# Side-chain replacements in a nanobody designed against a GNAT family acetyltransferase

The target was a GNAT family acetyltransferase from Gammaproteobacteria.

Target sequence: MSQIPSVTIKPINWKETLPLRHKVLWPDKPVGFCLVDGDESAWHLGAYLDETMVGVASVFALGEQARLRKFAVDPEHQNKGIGSQMLTFIINALRQQGTVSTFWCDARESASAVYQRVGMKKYGERFFKGDIPYFKMSMSIK

Starting nanobody (VHH), numbered sequentially along the chain: QVQLVESGGGLVQAGGSLRLSCAASGSDLRRFLMGWYRQAPGKQRELVAAINIFGTIKYADSVKGRFTLSRDNAKNTVYLQMNSLKPEDTAVYYCNVYYYTQYWGQGTQVTVSS

Nothing was measured experimentally; all structures and effects on binding were predicted by computation.

## CDR2 and CDR3 against the target's strands and helix

The first candidate, I53F/F54L/Y98F/Y99Q, scored far below the starting design, which remained the parent, meaning the best design so far. In the parent's CDR2, I53 lay against target W43 and Q97, while F54 sat among target W43, V59, F60, A61 and L94. In CDR3, Y98 rested on the target helix at N92, A93 and Q96, and Y99 hydrogen-bonded to the backbone of target I9. The candidate could not be placed reliably on the target, and the loss could not be assigned to any one replacement.

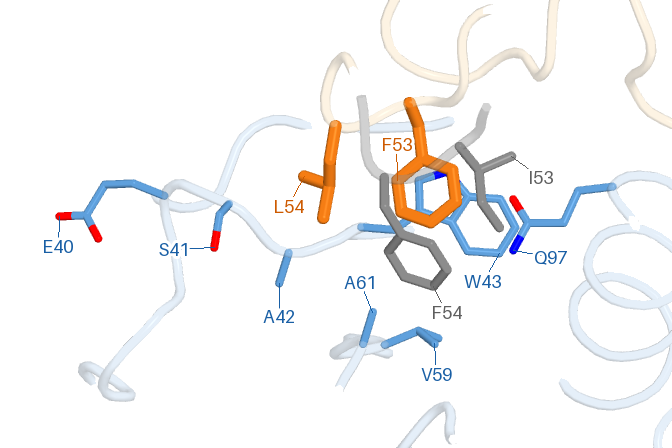
Binder replacements F54L and I53F, with the candidate laid onto the parent's pose, showing old side chains in gray, new ones in orange and target residues, including W43, V59, A61 and Q97, in blue. Dashes in these pictures mark polar contacts in a single prediction; the description keeps to bonds found in a majority of the models.

Y99I alone was predicted to bind much more weakly than the parent. Besides its hydrogen bond to the target strand, the tyrosine had leaned on target I9 and F89. No dependable binding geometry emerged with isoleucine. That side chain is hydrophobic but shorter and has no hydroxyl, which suggested that the site needed the tyrosine's ring, its hydrogen bond or both.

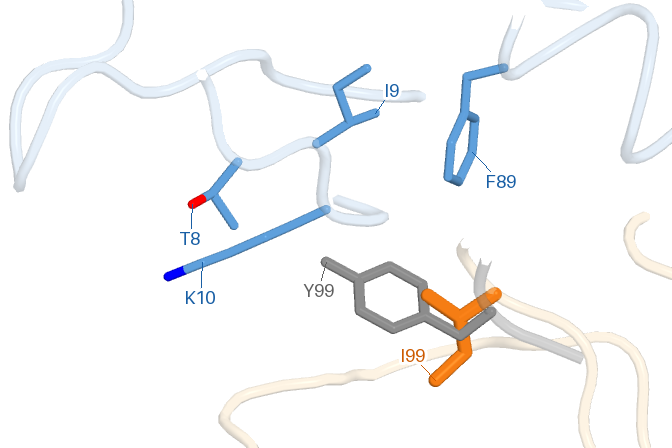
Binder replacement Y99I beside target T8, I9, K10 and F89.

## CDR1 near target P11

F32P, in CDR1, was a far poorer predicted binder. The parent's phenylalanine touched target P11, whereas the candidate's position on the target was uncertain. Proline offers much less nonpolar surface and restricts the backbone, so in this parent it may have left P11 uncovered or bent the loop unfavorably.

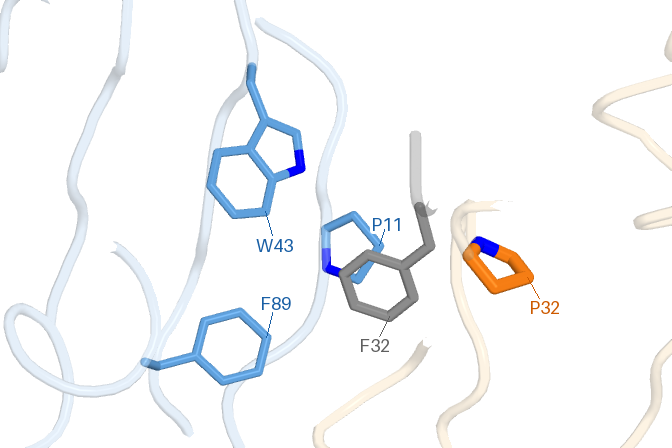
Binder replacement F32P, laid onto the parent's pose, with target P11, W43 and F89.

F32W also scored far below the parent. Tryptophan kept an aromatic ring at the position facing target P11, yet it gave no trustworthy model of the complex. Aromatic character alone was evidently insufficient, and the larger indole may have fitted poorly among target P11, W43 and F89.

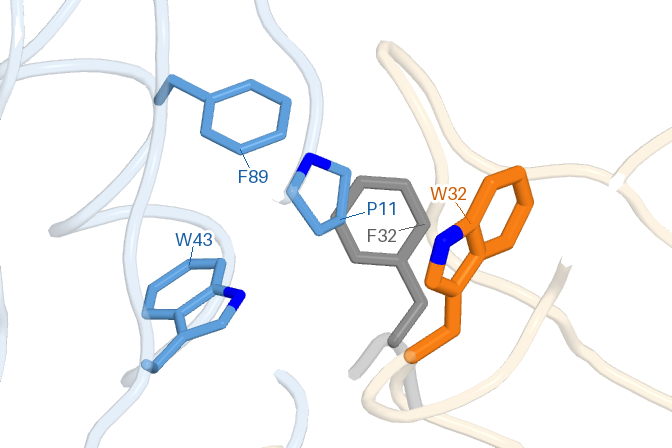
Binder replacement F32W with target P11, W43 and F89.

## CDR2 around target W43 and Q97

R31N/L33I/F54R/Y99W was predicted to impair binding severely. In the parent, R31 hydrogen-bonded to the backbone of target E40, and L33 met target Q96 and Q97. The candidate's own contacts could not be established. A charged arginine in the largely nonpolar site of binder F54 was one plausible cause, and loss of the binder's Y99 hydroxyl another, but their effects were not separated.

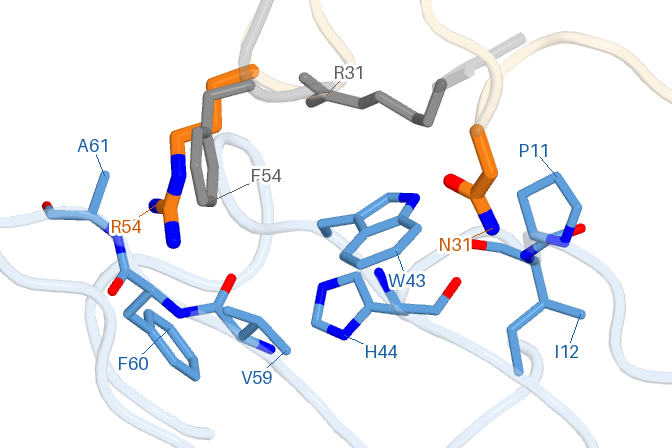
Binder replacements F54R and R31N, laid onto the parent's pose, with target residues including P11, W43, V59 and F60.

With F54V/Y98I/Y99S/Q102Y, predicted binding was greatly reduced. The candidate gave up the aromatic rings that had faced target W43, A93 and F89, and gained one at binder position 102, where glutamine had touched target Q96. It had no well-defined place on the target. The smaller side chains probably left too much surface unfilled, although a cost from the new tyrosine could not be excluded.

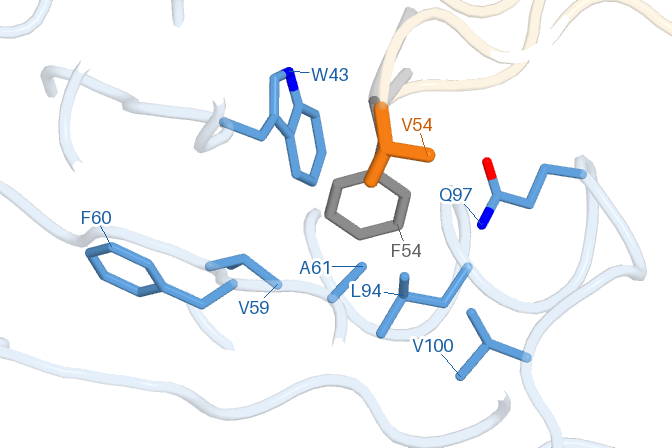
Binder replacement F54V, laid onto the parent's pose, with target residues including W43, V59, F60, A61 and L94.

N52L was predicted to bind much more tightly and became the new parent. Both asparagine and leucine at this CDR2 position lay against Q97 of the target helix, and the neighboring binder residue I53 gained a contact with target A93. Glutamine has a nonpolar stretch beneath its amide, which leucine may have matched without the cost of burying a polar group. The added contact also suggested that the loop had settled more snugly against the helix.

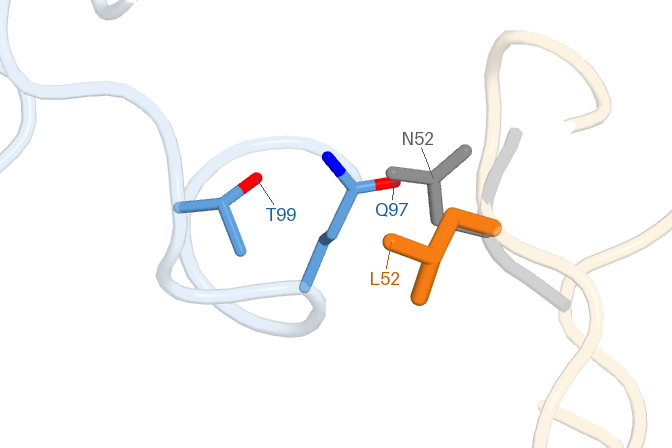
Binder replacement N52L beside target Q97 and T99.

F54Y, made on the parent carrying L52, scored far below it. The phenylalanine had been surrounded by target W43, V59, F60, A61 and L94, and no reliable complex was obtained with tyrosine. Because the two residues differ only by a hydroxyl, the likely explanation was that this hydrophobic site lacked either room or a hydrogen-bonding partner for it.

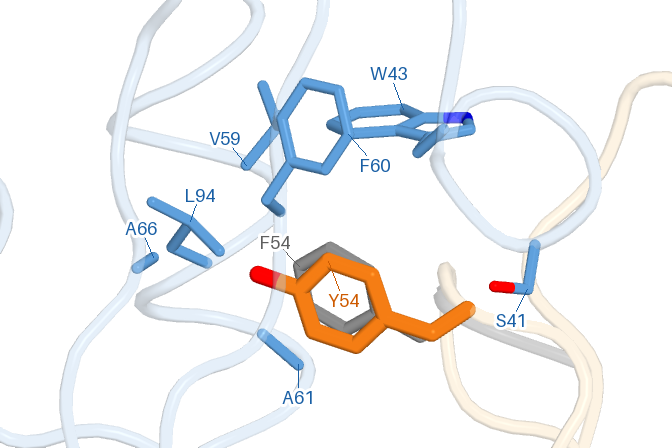
Binder replacement F54Y among target residues including W43, V59, F60, A61 and L94.

## The loops around target I9, P11 and F89

R30L/F32R/L52I/Y99E was a much poorer predicted binder than the parent. Binder R30, which had formed a salt bridge with target E16 in the starting design, only grazed target P11 in this parent. Binder F32 now touched target P11 and F89, L52 met target Q97, and Y99 still bonded to the target I9 backbone. The candidate could not be positioned with any certainty. Putting charged residues in place of two aromatics next to target F89 was a likely liability, though neither replacement was tested alone.

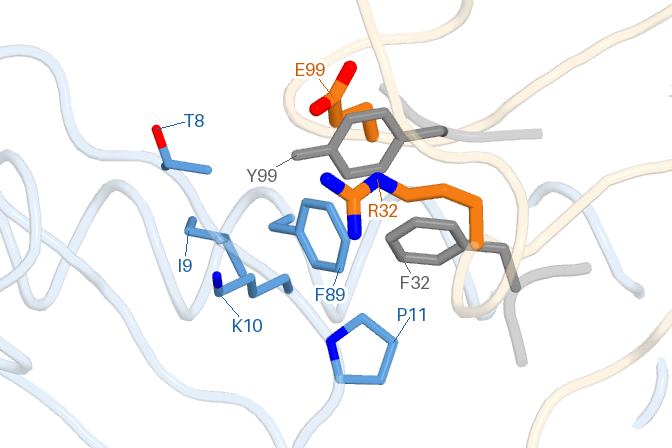
Binder replacements F32R and Y99E with target T8, I9, K10, P11 and F89.

F32P, repeated on the L52 parent, was again predicted to bind far more weakly. It removed the ring that lay against target P11 and F89, and left no credible binding arrangement. The gain in CDR2 apparently could not compensate for this change in CDR1.

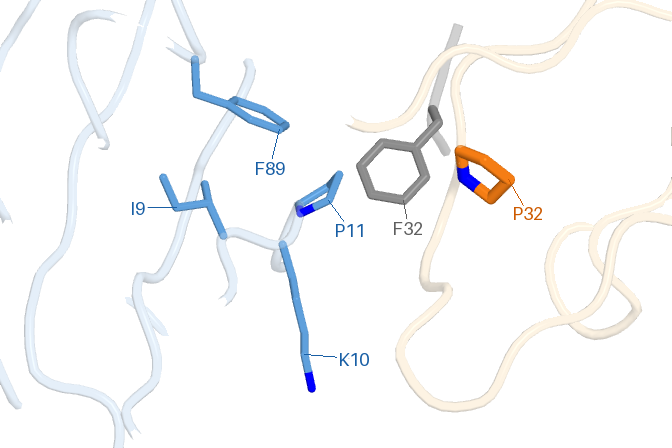
Binder replacement F32P with target I9, K10, P11 and F89.

Predicted binding was sharply reduced by R30K/F54D/Y98F/Y99M. Lysine conserved the charge at a marginal position, but both CDR3 replacements removed hydroxyls, including the one at binder position 99 that reached the target I9 backbone. F54D introduced a short, charged side chain at the hydrophobic site around target W43 and V59. Burying a carboxylate there would be expected to be costly, but with several replacements and no dependable complex, this remained an inference.

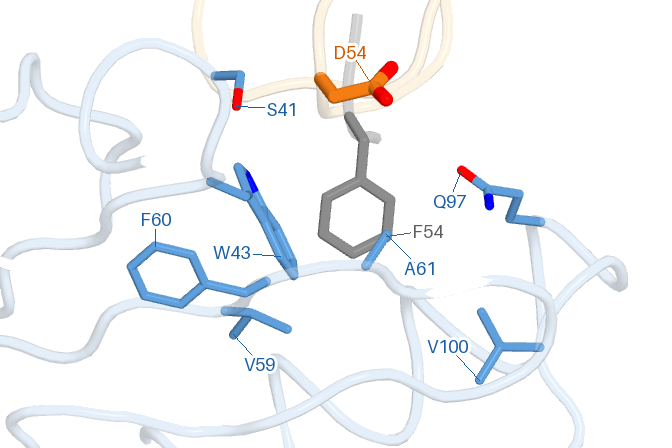
Binder replacement F54D, laid onto the parent's pose, with target residues including W43, V59, F60 and A61.

Y100N scored below the parent and was not kept. The CDR3 tyrosine had hydrogen-bonded to the backbone of target I9 and rested against target F89. Asparagine preserved the F89 contact but lost the hydrogen bond. Although its amide can form such bonds, the shorter side chain probably could not reach the strand.

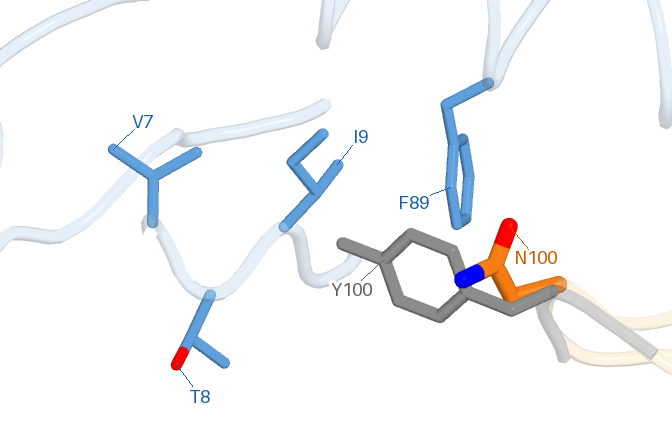
Binder replacement Y100N beside target V7, T8, I9 and F89.

## CDR1 between target P11, W43 and the helix

L29F/R31L/L33I/Q102N was predicted to improve binding, and all four replacements were carried forward. Binder L29 had made no consistent contact, whereas F29 lay against target K10 and P11. Binder position 31 had no stable partner before or after. L33 had rested on target Q96, while I33 only brushed target A93, Q96 and Q97. Binder N102 kept the glutamine's hydrogen bond to target Q96 but not its packing. Elsewhere, binder F32 gained a contact with target A93, and binder F54 lost one with target L94. The new aromatic contact at position 29 was a plausible source of the gain, but no candidate isolated it.

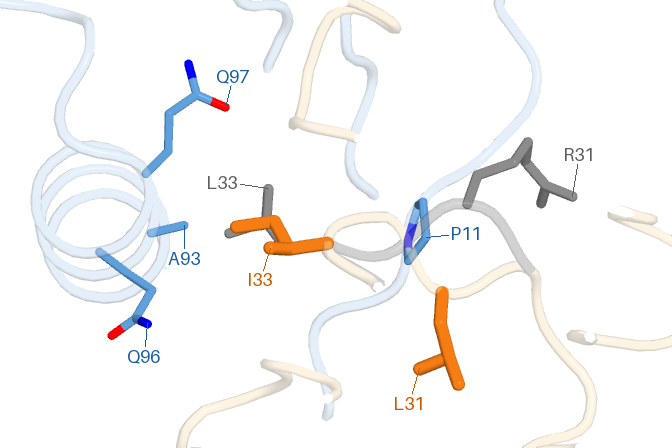
Binder replacements R31L and L33I with target P11, A93, Q96 and Q97.

F32L left predicted binding essentially unchanged, and the parent was retained. Phenylalanine had touched target P11, W43, F89 and A93, of which leucine kept W43 and F89. Binder I33 came into fuller contact with target Q96 and Q97, while binder I53 lost a contact with target L94. These shifts may have roughly cancelled, and the loop in this parent did not appear to need a ring at position 32.

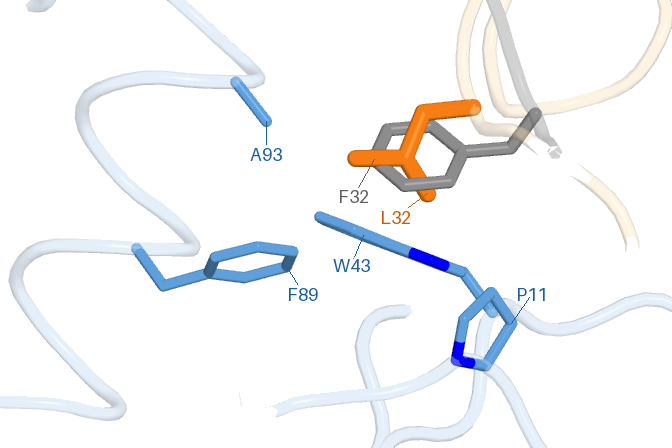
Binder replacement F32L with target P11, W43, F89 and A93.

F32P, made on the same parent, scored above it and was adopted. Of the phenylalanine's contacts, proline kept only target W43, while binder I33 settled against target Q96 and Q97. A replacement that had twice been strongly unfavorable was thus favorable once L29F/R31L/L33I/Q102N was present. One interpretation was that binder F29 now covered target P11, freeing position 32 to shape the loop. Leucine had produced the same I33 contacts without a net gain, so proline's backbone rigidity may have contributed; the contacts alone did not explain the difference.

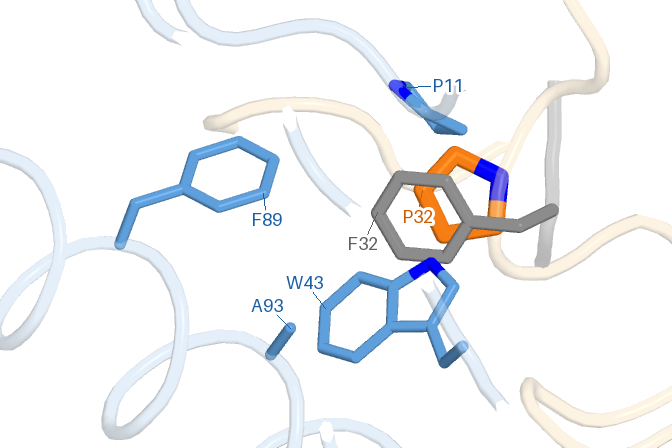
Binder replacement F32P with target P11, W43, F89 and A93.

## The interface as a whole

The best design was L29F/R31L/F32P/L33I/N52L/Q102N. It was predicted to bind much more tightly than the starting nanobody, and its interface was modelled with confidence.

Final sequence: QVQLVESGGGLVQAGGSLRLSCAASGSDFRLPIMGWYRQAPGKQRELVAAILIFGTIKYADSVKGRFTLSRDNAKNTVYLQMNSLKPEDTAVYYCNVYYYTNYWGQGTQVTVSS

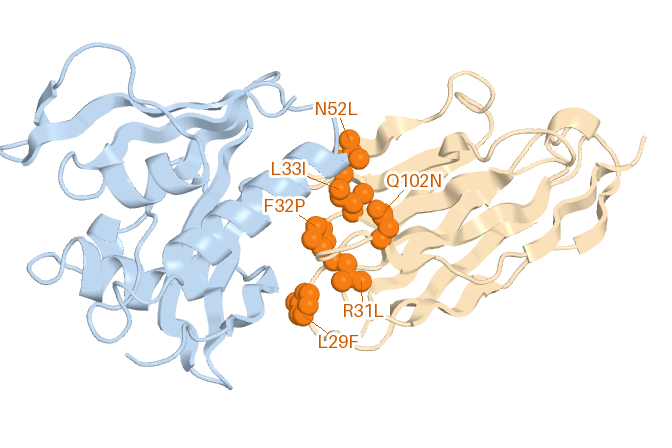
The whole final complex, with the target in pale blue, the binder in pale orange and side chains that differ from the start as orange spheres.

The predictions favored a hydrophobic CDR2. Binder F54 occupied the site formed by target W43, V59, F60, A61 and L94, and binder I53 linked target W43 to the helix while its backbone hydrogen-bonded to target Q97. At binder position 52, leucine was strongly preferred to asparagine. In CDR3, the predictions favored tyrosines at 99 and 100, long enough to bond to the target I9 backbone while resting on target F89. Binder Y98 and I33 added packing along the helix, and binder N102 supplied a hydrogen bond to target Q96.

In CDR1, the favored arrangement placed binder F29 over target K10 and P11, and binder P32 against target W43. Proline was beneficial only after the group of replacements that included F29, so it should not be transferred on its own. The predictions argued against tyrosine at binder position 54, isoleucine at 99, asparagine at 100 and, in the starting loop, tryptophan at 32. Every candidate with a smaller or charged residue at 54 also scored far below its parent, although each of them had lost Y99 as well.